# Nanobody variants against an actinomycete polyketide cyclase/dehydrase/lipid transport protein

Target, polyketide cyclase/dehydrase/lipid transport protein from Actinomycetes: MTRDSRHISVTIERPAADVYTYAADPSNLPQWAAGLANSAVEFDDGEWVAESPMGRVRVSFARRNDFGVLDHTVTLPSGESVFNPLRVISYGDSCEVVFTVRRRPSMTEAEFDSDADAVSRDLASLKRRCEAH

Starting design, a nanobody (VHH) numbered sequentially along the chain: EVQLVESGGGLVQTGDSLRLSCAASGSISRIYLMAWFRQAPGKQRELVARVSRGGSTDYADFAKVRFTISRDTAKQTVYLQMSSLRPEDTAVYYCAVLKLAKTYWGQGTQVTVSS

Folding the sequences together gives this model.
Amino acid sequence: MTRDSRHISVTIERPAADVYTYAADPSNLPQWAAGLANSAVEFDDGEWVAESPMGRVRVSFARRNDFGVLDHTVTLPSGESVFNPLRVISYGDSCEVVFTVRRRPSMTEAEFDSDADAVSRDLASLKRRCEAH
Amino acid sequence: EVQLVESGGGLVQTGDSLRLSCAASGSISRIYLMAWFRQAPGKQRELVARVSRGGSTDYADFAKVRFTISRDTAKQTVYLQMSSLRPEDTAVYYCAVLKLAKTYWGQGTQVTVSS
Repeated sequence: MTRDSRHISVTIERPAADVYTYAADPSNLPQWAAGLANSAVEFDDGEWVAESPMGRVRVSFARRNDFGVLDHTVTLPSGESVFNPLRVISYGDSCEVVFTVRRRPSMTEAEFDSDADAVSRDLASLKRRCEAH
Repeated sequence: EVQLVESGGGLVQTGDSLRLSCAASGSISRIYLMAWFRQAPGKQRELVARVSRGGSTDYADFAKVRFTISRDTAKQTVYLQMSSLRPEDTAVYYCAVLKLAKTYWGQGTQVTVSS
């Protein structure tokens, strides 16, 4: 199995603790995890379930922590799961937010590039939201 | 926001084939499932087929033999190849995607199969 990853990052001009607190707060999740906004119910701390016309989806976040870890796993109705590593890394008075995109064996380079570009756009949006206040 | 643009619907005759397309754009990261639904006049919207990022497919019973769903992940586009069409297949066909845990819908494309 060929293991290919890209670590897509953005620098946010706010302290890591502040960015983590914002991103991990349930009231702010719709800002960067928009799919959870109105269709999902948290049934345990960091554990979400959404019933959808396409089947049941589960989302499991890393527990609250002091290490900037926002990793989450999405479980699809098929039982297939997707792990999304997401980290807030201290950098002086700023931080770097890193999302790891993993290439599936069936992906072409162009498909992998497309996924990476999409994540980069989402991180840019998170940066704007964090810096706006 | 995810935007969905369907195309490929139209008026055809019994026995014809038709290929529907739906392109997703906008905030498209973490689209995990893409699907086609249909709604005939006076009926509830029903799943036709869905496909995961990994290529796993699931079909409604009426679609298993005659319809094929596929996706082009690089273009974030989902297709429905319909063959041996029957008047009973007349419906508005809707594209849907699952981004994280939320479903987004297209506006639909009409398929009409005449006798």

Every structure and binding effect described here is a computed prediction; nothing has been measured.

1. The first variant carries T103->G. T103 sits in the binder's CDR3 and packs against target P53. Predicted flag on T103->G: possible affinity loss. The model finds no dependable placement for the variant, so there are no new contacts to read. Glycine has no side chain to cover the proline, which may be the reason. The starting design remains the best design so far.

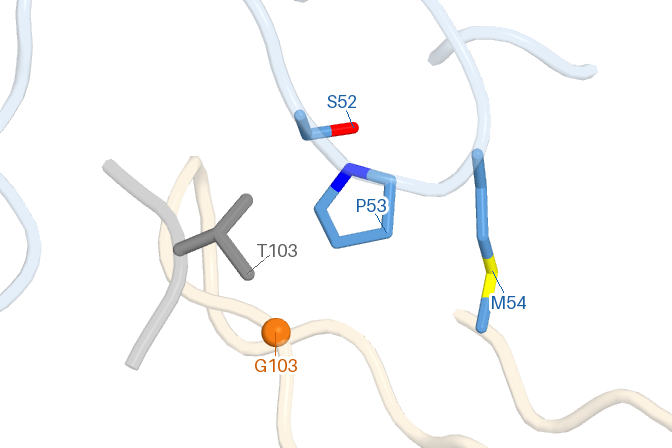
Close-up of T103->G near target S52, P53 and M54, with the old side chain in gray, the new one in orange and the target's residues in blue. Throughout, dashed lines are the polar contacts of just the one model drawn; the text counts only contacts that most of the models share.

2. This variant combines three mutations: S29->R and A35->S in CDR1, and L98->F in CDR3. S29 packs on target A118 and V119 and hydrogen-bonds to target D122; A35 touches target M54; L98 packs on target M54 and V57. The binder bearing all three is predicted to engage the target much less tightly than the best design so far, and is dropped. Its pose is too uncertain to interpret. One possible factor is serine's polar group facing greasy M54, but the three mutations cannot be told apart.

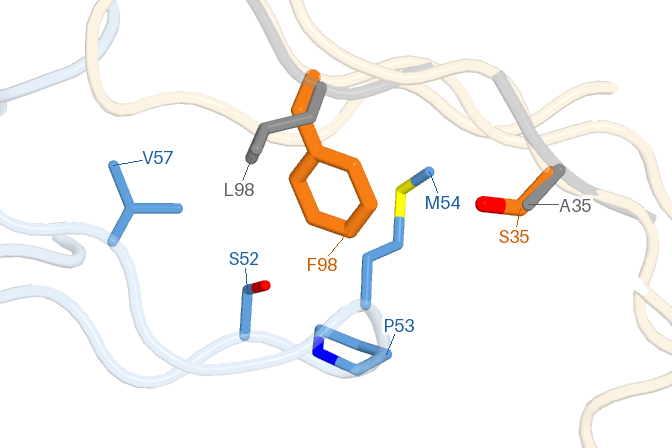
Close-up of L98->F and A35->S, laid onto the earlier design's pose, with target S52, P53, M54 and V57.

3. Here the mutation is A96->L, at the start of CDR3. A96 makes only slight contact with target M54. The predicted effect of A96->L on binding, judged against the best design so far, is a large reduction, and the mutation is not kept. No trustworthy pose emerges. Leucine is much bulkier than alanine, so crowding is a plausible cause, though the contacts do not show it.

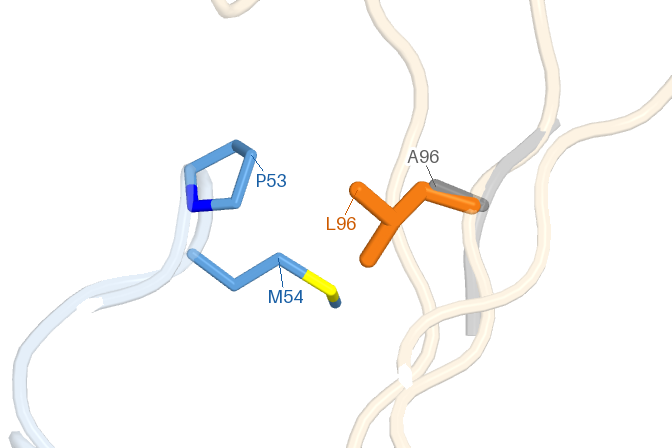
Close-up of A96->L, laid onto the earlier design's pose, with target P53 and M54.

4. S52->K changes a CDR2 serine that hydrogen-bonds to target E80. When S52->K is introduced into the best design so far, predicted binding to the target declines sharply, so S52 stays. The variant's placement is unreliable. Lysine's positive charge might be expected to suit E80, so charge does not explain the loss; the much longer side chain may simply not fit where serine does.

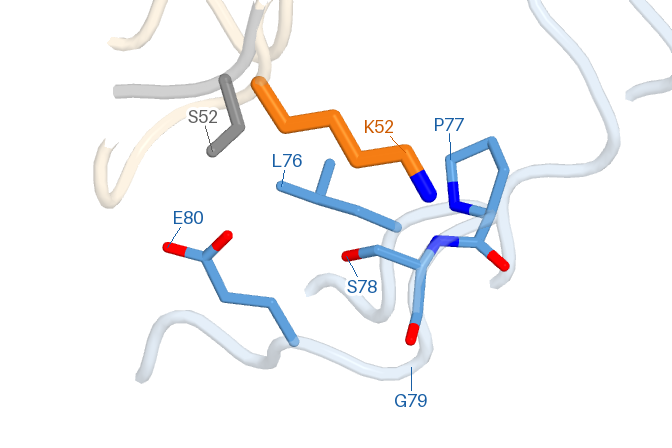
Close-up of S52->K, laid onto the earlier design's pose, with target L76, P77, S78, G79 and E80.

5. Three mutations come together: S27->V and L33->F in CDR1, and S52->L in CDR2. S27 hydrogen-bonds to target D122, L33 packs on target M54 and P77, and S52 hydrogen-bonds to target E80. In this variant, recognition of the target is predicted to be far poorer than in the best design so far, which stands. Again the model settles on no clear pose. Valine and leucine side chains cannot hydrogen-bond to the acids that the two serines reach, which may contribute, but no single mutation can be blamed.

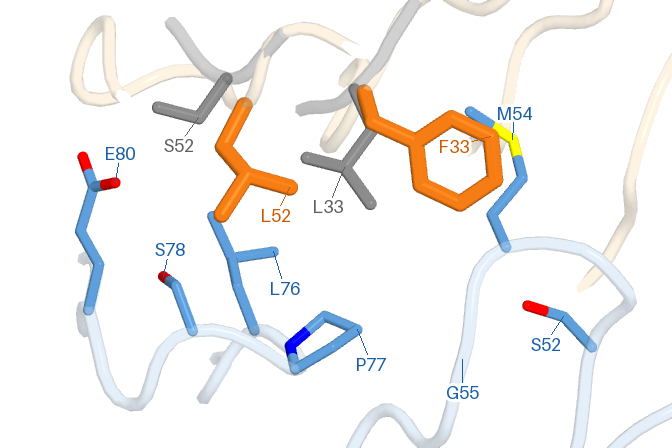
Close-up of L33->F and S52->L, laid onto the earlier design's pose, with target S52, M54, G55, L76, P77, S78 and E80.

6. K102->N alters a CDR3 lysine that packs on target G35 and pairs with it backbone to backbone. Predicted flag on K102->N: possible affinity loss. The variant is set aside, and its pose is not firm enough to show what replaces those contacts. Asparagine is shorter and uncharged, so it may cover less of the target, but this remains a guess.

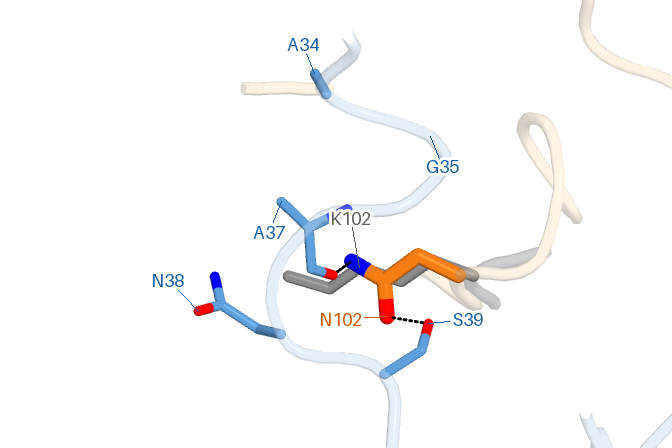
Close-up of K102->N with target A34, G35, A37, N38 and S39.

7. S29->T returns to the CDR1 serine that packs on target A118 and V119 and hydrogen-bonds to target D122. The binder bearing S29->T is predicted to engage the target about as tightly as the best design so far does, and is not carried forward. T29 now packs on target D115, while the binder's S27 loses its hydrogen bond to D122. Threonine keeps serine's hydroxyl and adds only a methyl group, which fits a small net effect.

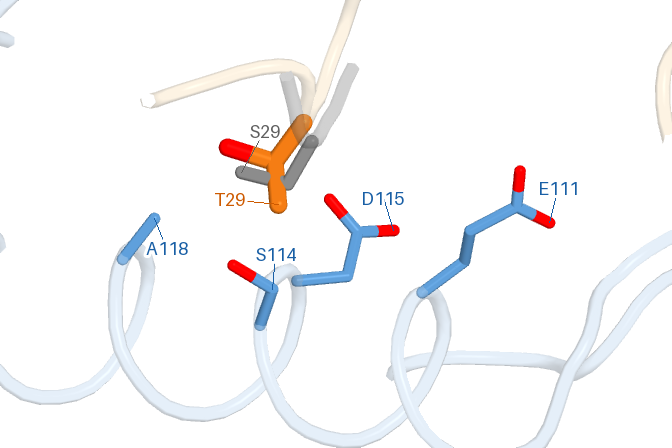
Close-up of S29->T, with the old binder laid onto the new pose, and target E111, S114, D115 and A118.

8. A101->D is in CDR3, where A101 contributes a backbone hydrogen bond to target S39. The predicted effect of A101->D on binding, judged against the best design so far, is an improvement, and the variant becomes the new best design so far. The D101 side chain hydrogen-bonds to the backbone of target N38, and the residue packs on target L36, N38 and V41. The whole pose also shifts, bringing S29 onto target S114. Aspartate's polar side chain allows a bond that alanine's cannot make, a likely part of the gain.

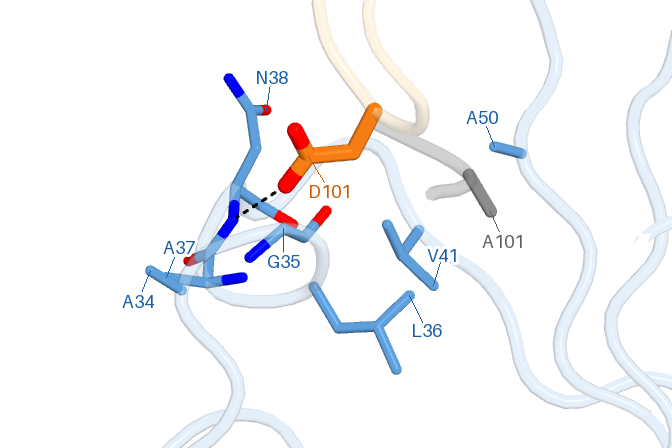
Close-up of A101->D with target A34, G35, L36, A37, N38, V41 and A50.

9. The next variant joins I28->H and S29->Y in CDR1 with L100->H in CDR3. I28 packs on target E111; S29 packs on target S114 and makes a backbone hydrogen bond to it; L100 packs on target L36, V59 and V74. When the three are introduced into the best design so far, predicted binding to the target declines sharply, and none is kept. Y29 gains contacts with target F99, D115, A118 and V119, yet H100 loses V59, and the binder's R30 loses its salt bridge with target D122. Histidine is more polar than leucine and may suit that greasy patch poorly, though the mutations are not separated.

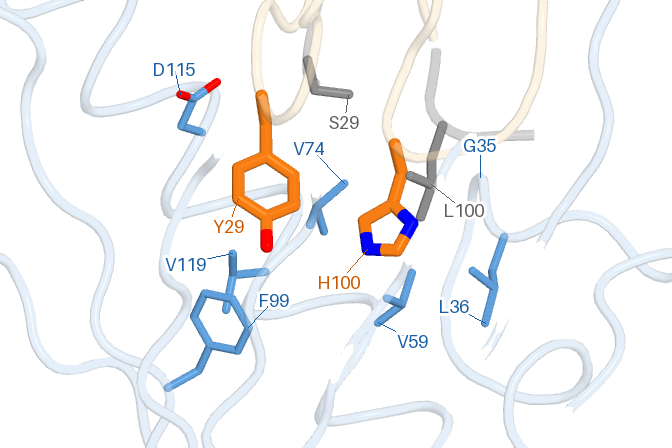
Close-up of L100->H and S29->Y with target G35, L36, V59, V74, F99, D115 and V119.

10. This variant has L33->M in CDR1, with R53->V and G54->L in CDR2. L33 packs on target M54 and P77; R53 forms a salt bridge with target D115 and a backbone hydrogen bond to target S106; G54 has only marginal contact with target E80, R104 and S106. In this variant, recognition of the target is predicted to be improved over the best design so far, and all three mutations are carried forward. M33 keeps both its contacts, V53 packs on target R104, and L54 packs on target E80 and R104. Losing a positive charge near R104 may help, but the credit belongs to the set.

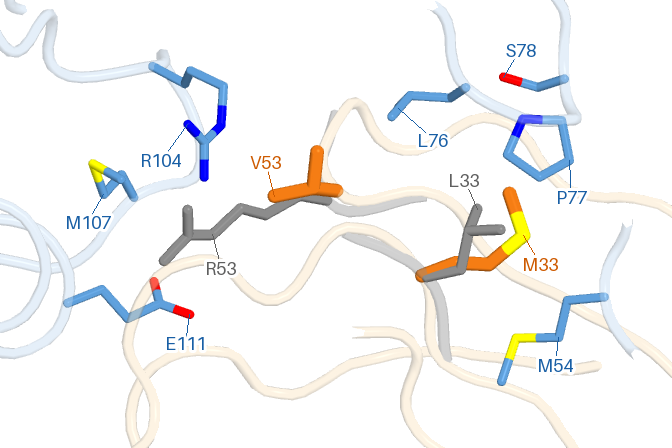
Close-up of R53->V and L33->M with target M54, L76, P77, S78, R104, M107 and E111.

11. T103->D revisits the CDR3 threonine that packs on target P53. Predicted flag on T103->D: possible affinity loss, and a large one. T103 is retained. No convincing pose is found. Aspartate puts a charge beside a nonpolar proline, a likely mismatch.

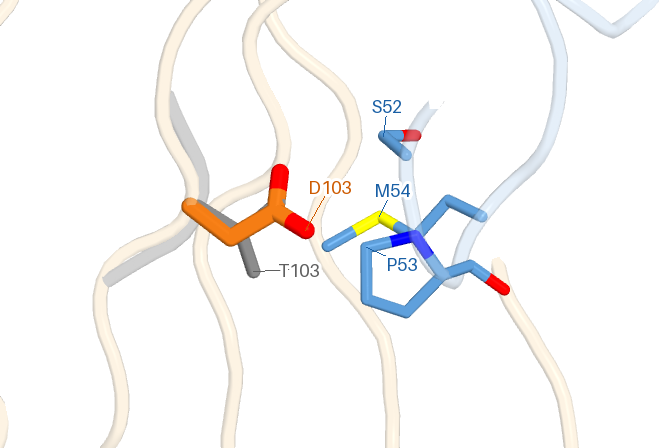
Close-up of T103->D, laid onto the earlier design's pose, with target S52, P53 and M54.

12. S56->N lies in CDR2, where S56 is only loosely in touch with target S78 and E80. The binder bearing S56->N is predicted to engage the target about as tightly as the best design so far does, so the latter is unchanged. N56 packs on target E80, and the binder's Y32 adds target V82. Swapping one small polar residue for another at the edge of the interface plausibly changes little.

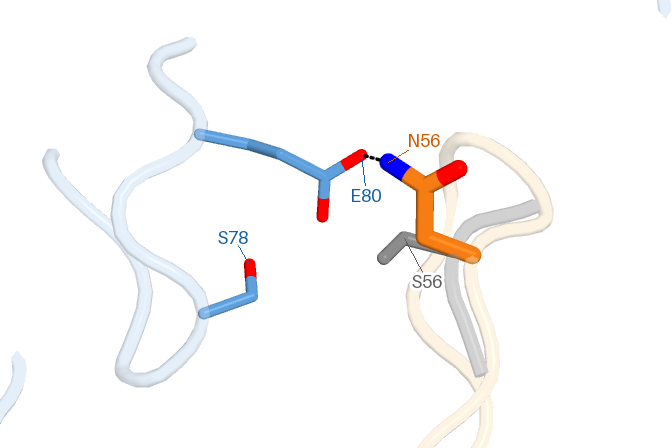
Close-up of S56->N with target S78 and E80.

13. I31->F in CDR1, R50->K in CDR2 and L100->V in CDR3 are tried together. I31 has no steady target contact; R50 hydrogen-bonds to the backbone of target M54 and packs on target P77; L100 packs on target G35 and L36. The predicted effect of the trio on binding, judged against the best design so far, is a large reduction, and it is rejected. The pose cannot be trusted. Valine is smaller than leucine and may fill the patch around L36 less well, but the trio hides each mutation's share.

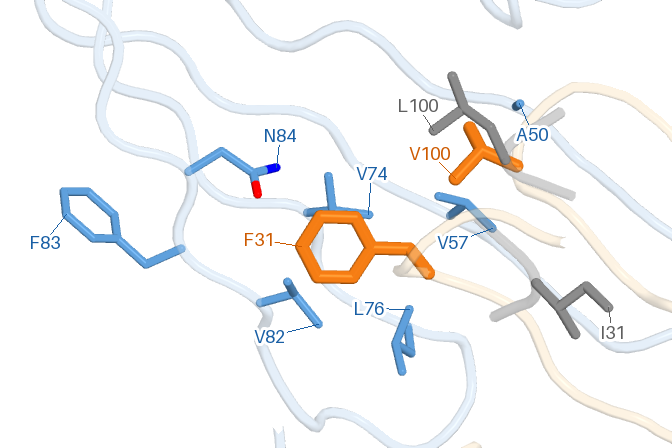
Close-up of L100->V and I31->F, laid onto the earlier design's pose, with target A50, V57, V74, L76, V82, F83 and N84.

14. R50->Y tests that CDR2 arginine alone, with its hydrogen bond to the backbone of target M54 and its packing on target P77. When R50->Y is introduced into the best design so far, predicted binding to the target holds roughly steady, and R50 stays. Y50 packs on target S78 instead, and the binder's S56 gains a hydrogen bond to target E80. These new contacts may offset the lost ones.

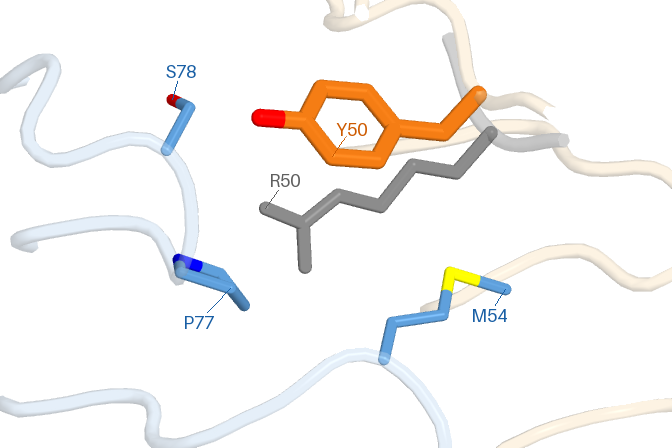
Close-up of R50->Y with target M54, P77 and S78.

15. V53->L enlarges the CDR2 valine that packs on target R104. In the V53->L variant, recognition of the target is predicted to be poorer than in the best design so far, so valine remains. L53 still packs on R104, but the binder's R30 loses its backbone hydrogen bond to target D115. Both side chains are greasy, so the extra bulk may be what fits less well.

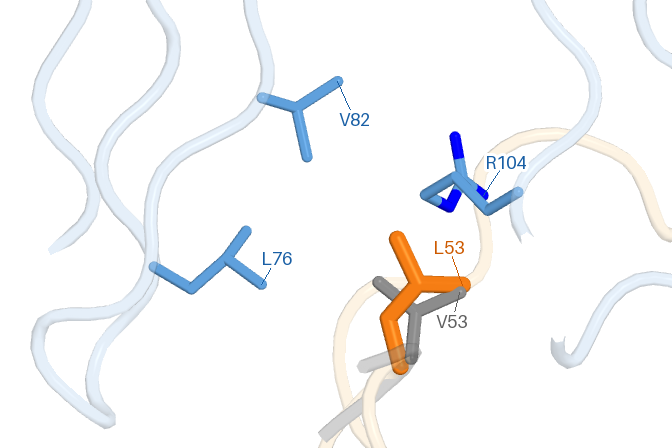
Close-up of V53->L with target L76, V82 and R104.

16. R30->Y replaces a CDR1 arginine that packs on target A118, forms a salt bridge with target D122 and makes a backbone hydrogen bond to target D115. Predicted flag on R30->Y: possible affinity gain. The variant becomes the best design so far. Y30 keeps the D115 bond, and its side chain hydrogen-bonds to D122 and to the backbone of target V119 while packing on target G35, A118 and V119. An aromatic ring with a hydroxyl can both pack and hydrogen-bond, which probably outweighs the lost salt bridge.

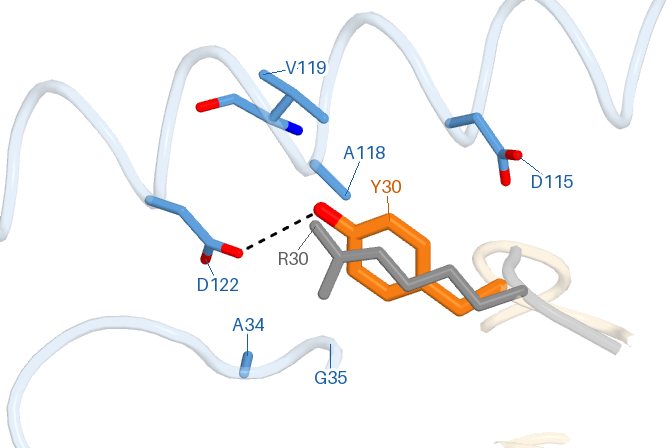
Close-up of R30->Y with target A34, G35, D115, A118, V119 and D122.

17. G55->S is in CDR2, where G55 only grazes target S106. The binder bearing G55->S is predicted to engage the target less tightly than the best design so far does, and is not adopted. S55 gains nothing firm at S106. The binder's D101 picks up hydrogen bonds to target S39, but I28 loses its packing on target A110 and E111, and S29 its backbone bond to S114. Those losses, away from the mutation, may matter more than the gains.

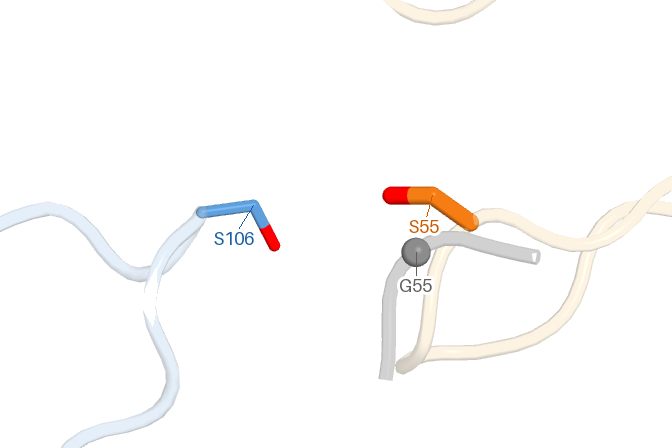
Close-up of G55->S with target S106.

The overall best is the variant from paragraph 16, which carries R30->Y, L33->M, R53->V, G54->L and A101->D. Its predicted binding is far better than the starting design's, and its modelled pose is confident.

Final design: EVQLVESGGGLVQTGDSLRLSCAASGSISYIYMMAWFRQAPGKQRELVARVSVLGSTDYADFAKVRFTISRDTAKQTVYLQMSSLRPEDTAVYYCAVLKLDKTYWGQGTQVTVSS

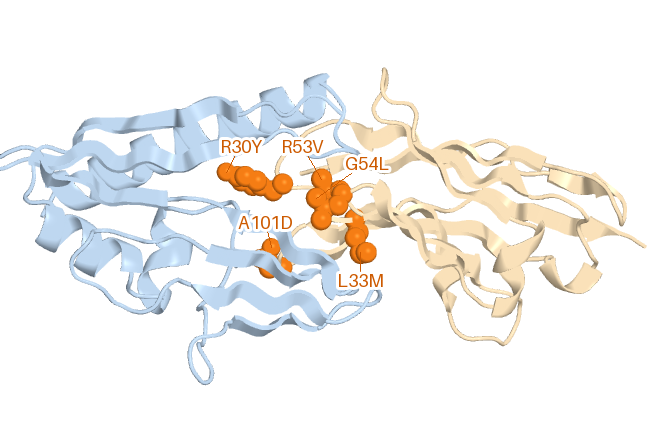
The whole final complex, with the target in pale blue, the binder in pale orange and the side chains that differ from the start as orange spheres.

What this target wants from a binder, as far as the predictions go, is a greasy core with well-placed polar contacts around it. In CDR3, they favor leucine at 98 and 100, facing target M54 and P77 and the patch of L36, W48, V59 and V74; replacements at both were tried only in losing combinations, so the evidence is indirect. Position 101 favors aspartate, which reaches target N38. Position 103 favors threonine against P53, since both glycine and aspartate do worse there. K102 is better kept than changed to asparagine, and A96 better kept small.

In CDR1, tyrosine at 30 is favored for joining aromatic packing to hydrogen bonds near D115, V119 and D122. Position 29 accepts serine or threonine about equally. In CDR2, S52 should stay small and able to hydrogen-bond to E80. Valine at 53 is preferred to leucine, and glycine at 55 to serine. Methionine at 33 and leucine at 54 arrived together with V53, so their separate worth is unknown. Positions 50 and 56 look tolerant of the single mutations tried, R50->Y and S56->N.

The predictions advise against extra bulk at 52, 53 and 96, and against a charge facing P53.